# Fitting a minibinder to orotate phosphoribosyltransferase

The surface this binder covers on bacterial orotate phosphoribosyltransferase is a patchwork of loops, strands and short helical stretches, where hydrophobic side chains lie among basic ones. The binder, 68 residues long, meets it with an N-terminal loop and two helices.

Target sequence: MKDYQKRLATLLAQSGALLFRQGLRLKDGRPTPYFVNLGVFRTGRLSWELGRCFADWFVDQGLAGQVDVLLGPSYKGSAMAQAAAMALHLEHGLDLAFDYDRKEAKTHGEHAGKAGMFVTGALGPASRALIIDDVGTSMATKLELLDKVAAHFGAEAPRVVGVALAVDRQQTQAVHDAAGKVVEGARGADALAAFGQKTGLPVWSLLGIRQAAGFLRESGQNVLVEGQWRPLDDELMDRLAQYLAVYGREG

Starting binder: GDELSPESYNDFMEHFAELIREAKESGASPEKIRDLQDLFRAQFGMDAEEYFRKNGMSDLYNYAMSDN

Backbone model:
Amino acid sequence: MKDYQKRLATLLAQSGALLFRQGLRLKDGRPTPYFVNLGVFRTGRLSWELGRCFADWFVDQGLAGQVDVLLGPSYKGSAMAQAAAMALHLEHGLDLAFDYDRKEAKTHGEHAGKAGMFVTGALGPASRALIIDDVGTSMATKLELLDKVAAHFGAEAPRVVGVALAVDRQQTQAVHDAAGKVVEGARGADALAAFGQKTGLPVWSLLGIRQAAGFLRESGQNVLVEGQWRPLDDELMDRLAQYLAVYGREG
Amino acid sequence: GDELSPESYNDFMEHFAELIREAKESGASPEKIRDLQDLFRAQFGMDAEEYFRKNGMSDLYNYAMSDN
């Protein structure tokens, strides 16, 4: 593992962003042994440390000189994009701009239809943008963001270079029956691969769940488990392995 | 997919509220109780005190609003 990956895994564990609990269900209806909530990254220190992980990844990926705007889907992605831009400047001497979308367009009042869809105004037709976001499973919000870029700029849309995720759950999409109920045990498509095929864009992640859990297990670090801080044990690792054997991506 | 179902989210909130209640009943330090309250806010985007008030846990709400 790279140093920034070890730091990110430690940060996820120590902050309580990565947690294990029985009885969890994802919004798509599937049971899950764990959850990742990057919403806990709400302090200057946590936000800065996450930004540093993105910045180190960015340079390691060889993206210096290929990207000039970091684009964060609101709301969590906007804070991450800004933190990454700051870290790139302060620690790598790369002064990228950042931008983010509005969740809702103004629909009435004196500002209706006048406010730009992209808030800082840094994103423009000549831009080379990298999308920064927290967790990827369905990629639906990233497709929506691409649609917003295309709708706002039309024929002059900037180039999107790709998508960078903090954490990859390394799982397939859920499968639903005709009644809309999740089919437990069924494997859907690889959402990241499907996104790449549809858009022609690469999708990167800083850290996968298998790497994170493996490192945290081996290092004996405390993780939030059923609301208590303790190391991962063999039972939890077996539950994660069984979950990923059923729902995980092959690769 | 990066979100919990509404039922799981509510169960998780209730579990965390019980951790705060248990800490207060066991005489945990004000610092430990504040750390749990901060973690509750970070996880759920609302104050634990608001959760207690809305869910009929006013004893915990009143105690949480004190500086003891």

Every structure and binding effect here is predicted by computation; none is measured at the bench. Each mutant is built on the best design so far, the incumbent, and its mutations are kept only if it takes the incumbent's place.

## Helix 1 and the flanking charged contacts

Binder His15, in helix 1, rests against target Arg21. What does H15F do?

It brings a large predicted gain and becomes the incumbent. Phe15 keeps target Arg21 and adds Glu226, while binder Phe16 reaches target Gly227. A larger, less polar ring probably covers the hydrocarbon stems of the charged side chains better.

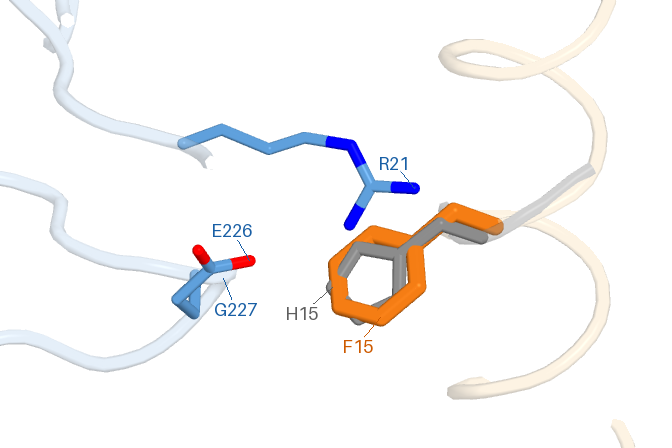
H15F, with the old side chain in gray, the new one in orange, and target Arg21, Glu226 and Gly227 in blue. Only one of the repeated predictions is pictured each time, with dashes for its possible hydrogen bonds; the text goes by what most predictions agree on, which may be fewer bonds.

Binder Asp2 forms a salt bridge with target Arg169, hydrogen bonds to the backbone of target Val36, and touches target Phe35 and Val135. Binder Arg41 bonds through its backbone to target Arg42. How do D2Y and R41S fare together?

The result is a predicted loss. Ser41 keeps the backbone bond, but Tyr2 lies against target Leu26, Thr137 and Arg169 without the aspartate's polar bonds. Their absence is a likely cause, though neither mutation is isolated.

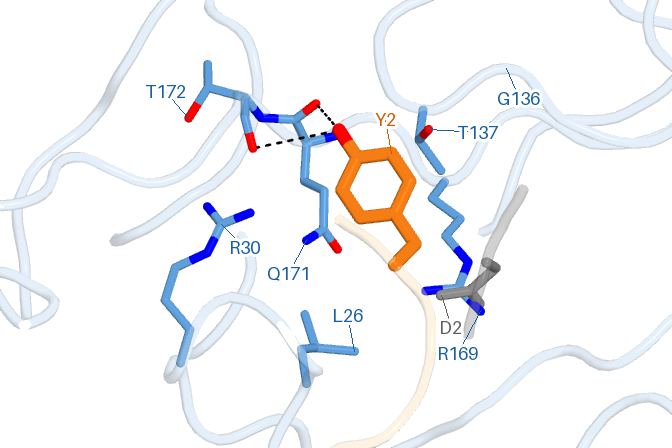
D2Y near target Leu26, Thr137 and Arg169.

Binder Phe15 covers target Arg21 and Glu226. What happens with F15L, which is also hydrophobic?

A large predicted loss follows, and the binder can no longer be placed reliably. Hydrophobicity alone seems insufficient here; the broad, flat ring probably matters.

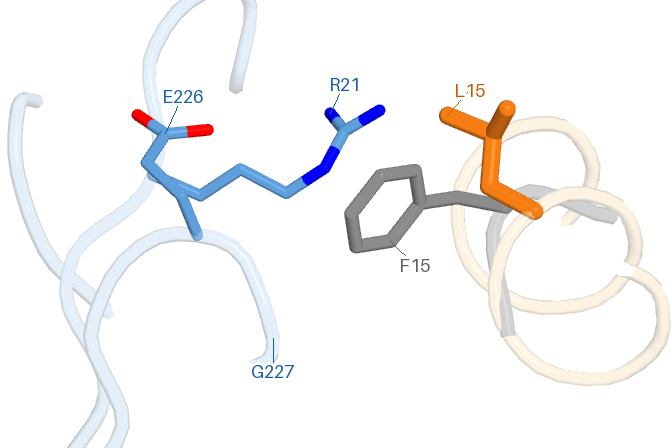
F15L beside target Arg21, Glu226 and Gly227.

## Helix 2 and the N-terminal loop

In helix 2, binder Gln43 hydrogen bonds to the backbone of target Gly16 and engages target Asn37 through both side chain and backbone. What comes of Q43H?

The mutant shows a predicted loss. His43 keeps the side-chain bonds and leans on target Asn37 and Val40, but the backbone bonds from binder positions 41 to 43 disappear. The rigid ring may shift the helix in this setting.

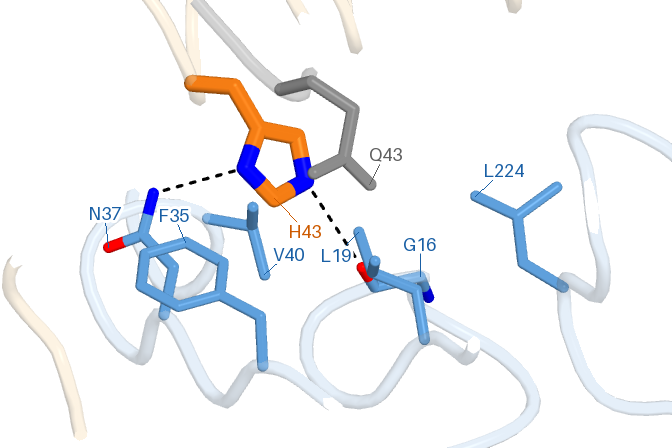
Q43H among target Gly16, Asn37 and Val40.

Binder Glu3 holds target Lys27 by a backbone bond and a salt bridge, binder Phe12 sits on target Leu19 and Arg21, and binder Phe44 grazes target Arg42. What follows from E3W, F12S and F44L?

Together they give a predicted loss. Trp3 retains the backbone bond but has no charge to pair, Ser12 trades packing for a hydrogen bond to target Arg21, and Leu44 finds no lasting partner. Either the missing salt bridge or the reduced hydrophobic cover could be responsible.

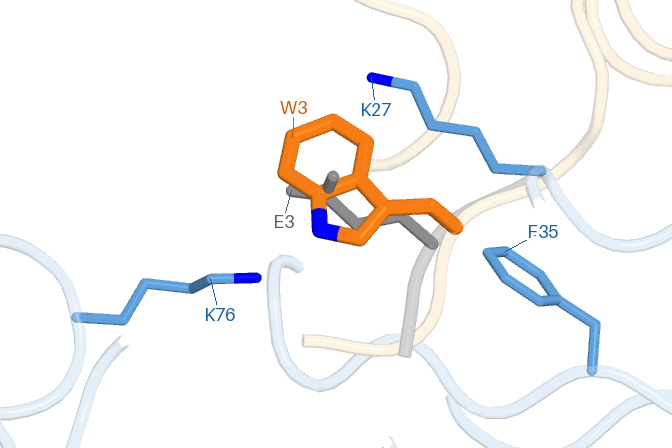
E3W with target Lys27, Phe35 and Lys76.

Just beyond binder Asp2 and its bridge to target Arg169, binder Leu4 nestles against target Leu24 and Phe35, and binder Ser5 pairs backbones with target Arg25. How does the loop respond to D2V, L4W and S5Y?

The predicted loss is large, with no dependable model of the complex. Removing the acid while adding two bulky rings may keep the loop from seating.

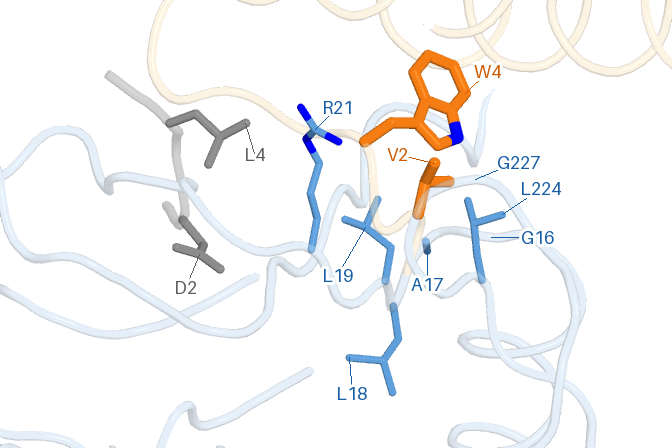
D2V and L4W, overlaid on the incumbent's pose, with target Gly16, Leu19, Arg21 and Leu224.

Binder Asp2 pairs with target Arg169, Leu4 contacts target Leu24 and Phe35, and the backbone of Arg41 bonds to target Arg42. What about D2N, L4E and R41E?

This is another large predicted loss, and the binding position is uncertain. Neutralizing position 2 and putting a charge against hydrophobic residues are plausible causes; the effect of R41E cannot be separated.

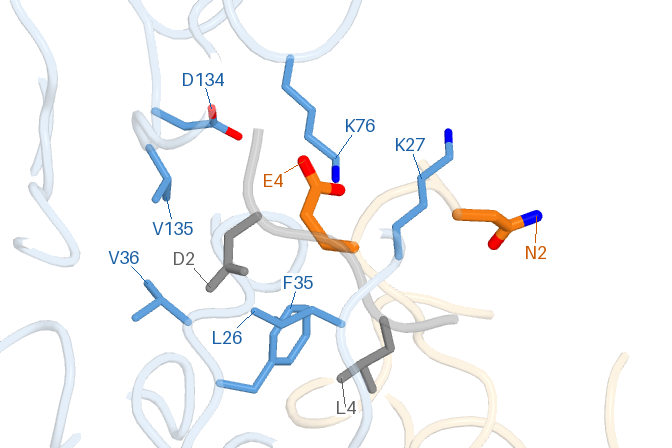
D2N and L4E, overlaid on the incumbent's pose, near target Lys27, Phe35 and Val36.

Binder Leu39 touches target Leu224, while binder Arg41 makes its backbone bond to target Arg42. Where do L39I and R41D lead?

They lead to a predicted loss, even though Asp41 forms a salt bridge with target Arg42. Ile39 contacts target Trp229 instead of Leu224, and binder positions 41 to 43 lose their backbone bonds. That rearrangement may outweigh the charge pairing.

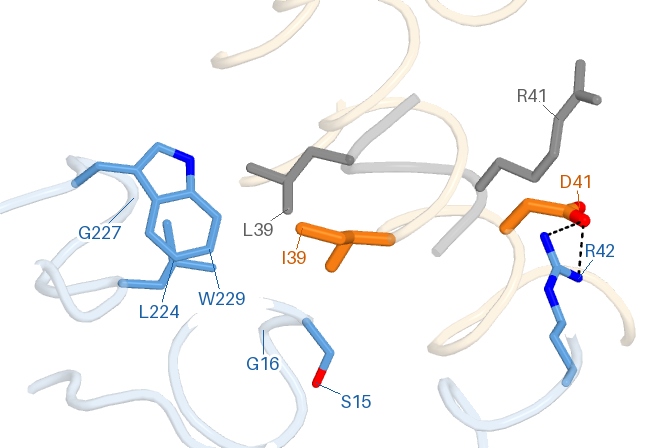
L39I and R41D with target Arg42, Leu224 and Trp229.

Binder Gly1 brushes target Asp134, Val135 and Thr137, binder Ser5 pairs with the backbone of target Arg25, and binder Asp67 has no regular target partner. What is the effect of G1Q, S5R and D67L?

A large predicted loss results, leaving no trustworthy contacts to interpret. Arg5 might be repelled by target Arg25 and Lys27, but that is conjecture.

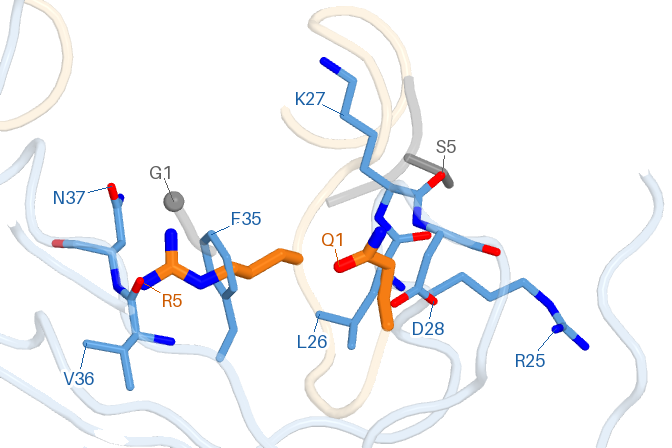
S5R and G1Q, overlaid on the incumbent's pose, beside target Arg25, Lys27 and Phe35.

Binder Gly1 offers only that light touch around target Asp134. Does G1S alone make a difference?

Predicted binding is essentially unchanged, so the incumbent stays. Ser1 touches target Asn37 and hydrogen bonds to target Leu38, Gly39, Lys76 and Asp134. These bonds may only repay the cost of displacing water.

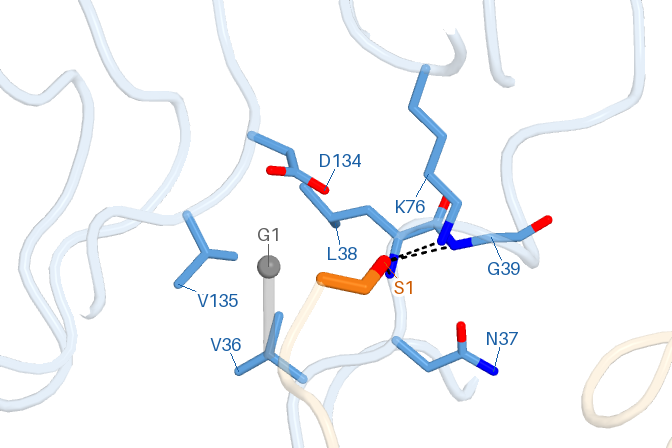
G1S, with the incumbent overlaid on the mutant's pose, among target Asn37, Leu38, Gly39, Lys76 and Asp134.

## Along the two helices

Binder Asp35, in helix 2, makes no persistent contact with the target. What does D35N change?

It produces a predicted loss. Asn35 also stays clear of the target, so the contacts do not explain the result.

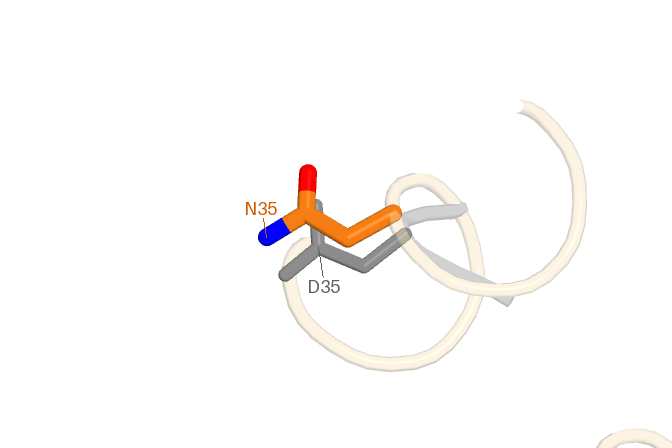
D35N, with no target residue near enough to draw.

Binder Leu19, in helix 1, only skims target Gly227. How does L19F compare?

The mutant suffers a large predicted loss. Phe19 settles on target Gly227, but binder Phe16 leaves that residue and binder Leu39 leaves target Leu224. The larger ring may prop its neighbors away from the surface.

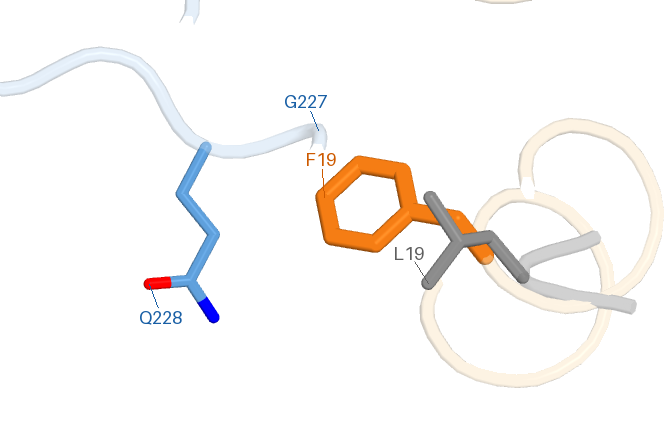
L19F next to target Gly227 and Gln228.

Binder Phe12 lies on target Leu19 and Arg21, and binder Arg41 meets target Arg42 through its backbone. What happens with F12L and R41E?

A large predicted gain makes this the incumbent. Leu12 reaches target Phe35, and Glu41 forms a salt bridge with target Arg42. A compact hydrophobic group and a complementary charge may both help, though neither can be credited alone.

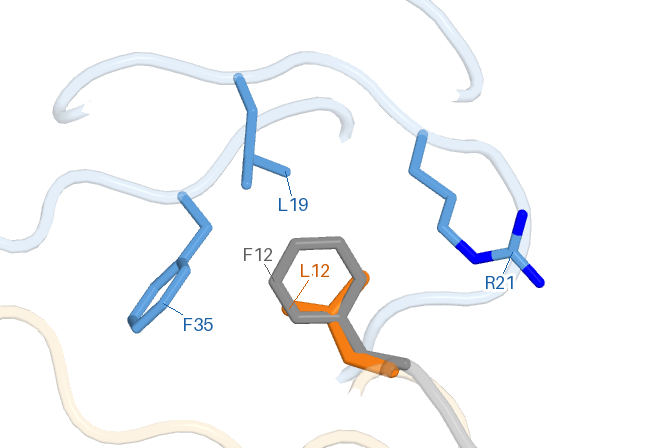
F12L among target Leu19, Arg21 and Phe35.

## Across the loop and helical contacts

Binder Asp2 and Glu3 form salt bridges with target Arg169 and Lys27, respectively, and binder Ala42 fits against target Val40 and Arg42. How do D2G, E3D and A42W fare?

They cause a large predicted loss. Gly2 merely grazes target Lys27, Asp3 keeps only the backbone bond to it, and Trp42 retains only target Val40. Losing the loop's salt bridges probably contributes, as may the tryptophan's bulk.

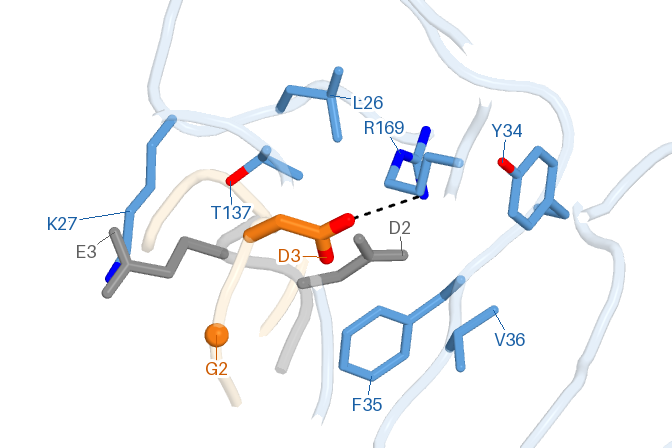
D2G and E3D with target Lys27, Phe35, Val36 and Arg169.

Binder Glu22 has no stable target contact, binder Glu41 pairs with target Arg42, and binder Gln43 bonds to target Gly16 and Asn37. What results from E22D, E41D and Q43H?

The combination earns a predicted gain, and all three mutations carry forward. Asp22 remains out of contact, Asp41 only brushes target Arg42, and His43 retains bonds to target Gly16 and Asn37. The contacts do not account for the gain. Since Q43H alone gives a loss in an earlier incumbent, either its effect depends on context or its companions outweigh it.

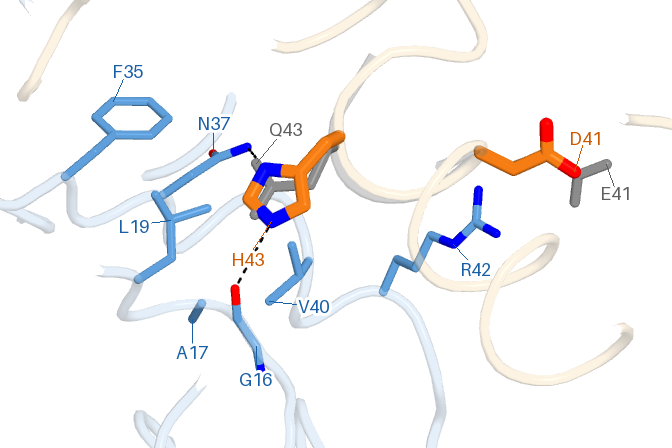
Q43H and E41D near target Gly16, Asn37, Val40 and Arg42.

Binder Leu12 now rests on target Leu19, and the binder's own Leu19 on target Gly227. What do L12F and L19V do?

The outcome is a large predicted loss. Phe12 contacts target Leu19 and Arg21, and Val19 still reaches target Gly227, but binder Phe15 loses target Gly227 and binder Phe16 loses target Leu224. The altered sizes may tilt helix 1 and loosen its aromatic packing.

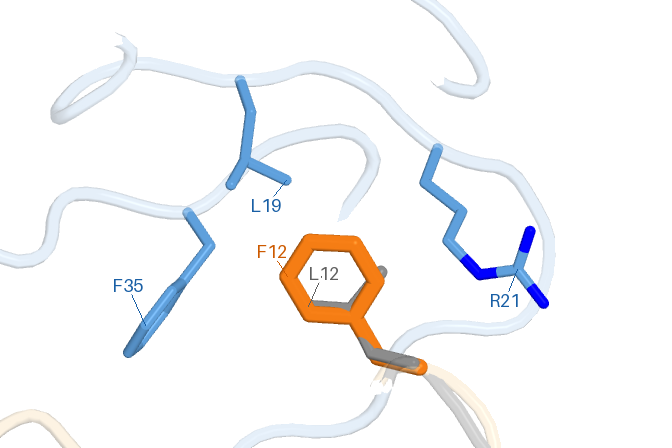
L12F beside target Leu19, Arg21 and Phe35.

Binder Asp2 and Glu3 pair with target Arg169 and Lys27, while binder Phe15 spans target Arg21, Glu226 and Gly227. Where do D2N, E3K and F15N leave the design?

They leave it with a predicted loss. Asn2 hydrogen bonds to target Arg169 without a salt bridge, Lys3 brings a like charge near target Lys27, and Asn15 touches only target Arg21. Poorer charge matching and reduced packing probably share the cost.

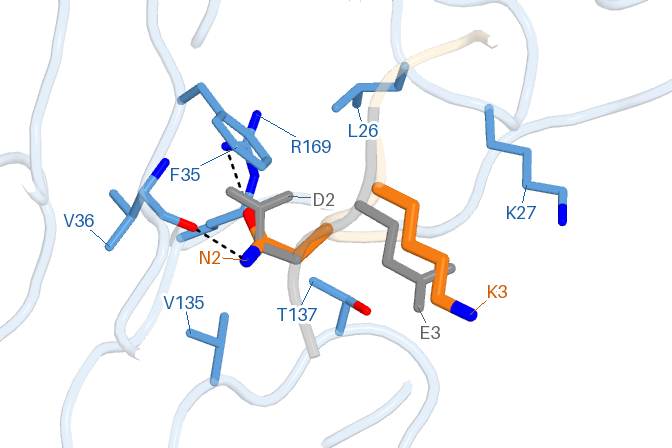
D2N and E3K with target Lys27, Val36, Val135 and Arg169.

Binder Gly1 lightly touches target Asp134, Val135 and Thr137, binder Asp2 bridges to target Arg169, and binder His43 bonds to target Gly16 and Asn37. What comes of G1Y, D2Y and H43M?

A loss is predicted. Tyr1 bonds through its backbone to target Thr137, Tyr2 spreads over target Gly136, Thr137, Arg169 and Gln171, and Met43 touches target Leu19. The new packing apparently fails to replace the polar bonds at binder positions 2 and 43.

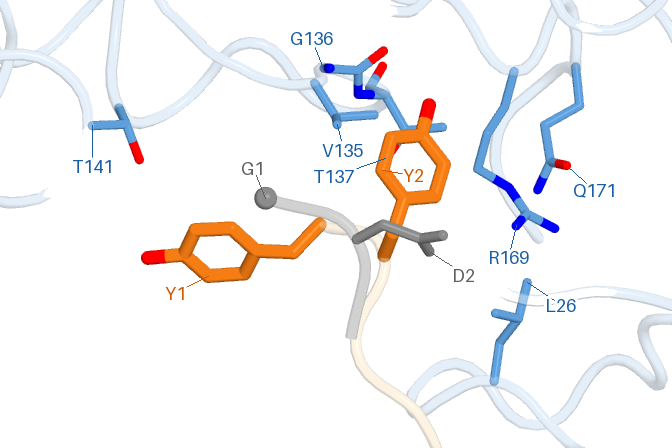
D2Y and G1Y near target Gly136, Thr137, Arg169 and Gln171.

## The whole interface

The best design carries F12L, H15F, E22D, R41D and Q43H. It shows a large predicted gain over the start, with a confidently modelled interface.

Final binder: GDELSPESYNDLMEFFAELIRDAKESGASPEKIRDLQDLFDAHFGMDAEEYFRKNGMSDLYNYAMSDN

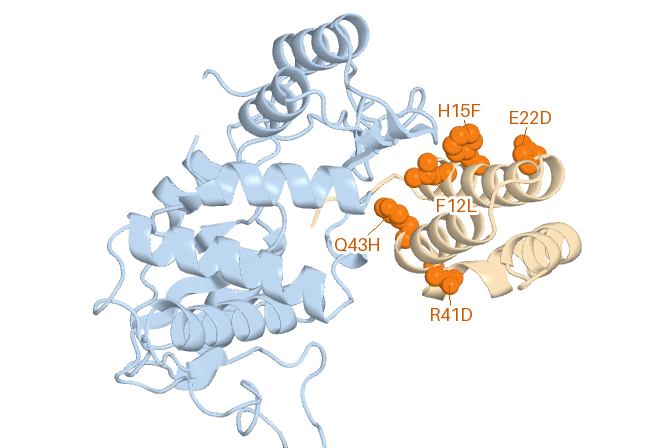
The final complex, with the target in pale blue, the binder in pale orange, and side chains that differ from the start as orange spheres.

In the binder's loop, the predictions favor acidic Asp2 and Glu3 facing target Arg169 and Lys27, hydrophobic Leu4 against target Leu24 and Phe35, and small Ser5 along target Arg25. Every mutant that alters these positions shows a predicted loss, although each carries several mutations.

On helix 1, the clearest preference is for a phenylalanine ring at position 15, over target Arg21 and Glu226. Leucine is favored at binder positions 12 and 19, facing target Leu19 and Gly227, though position 12 is never changed alone.

On helix 2, the favored designs keep Leu39 and small Ala42, with glutamine or histidine at position 43, depending on context, to hydrogen bond with target Gly16 and Asn37. An acid at binder position 41, near target Arg42, features in the best designs but does not ensure a gain.

The predictions argue against stripping the binder loop's negative charges, crowding that loop with rings, removing the ring at position 15, adding one at position 19, or replacing Asp35 with asparagine. Extra contacts alone do not reliably improve predicted binding, particularly when they displace existing ones.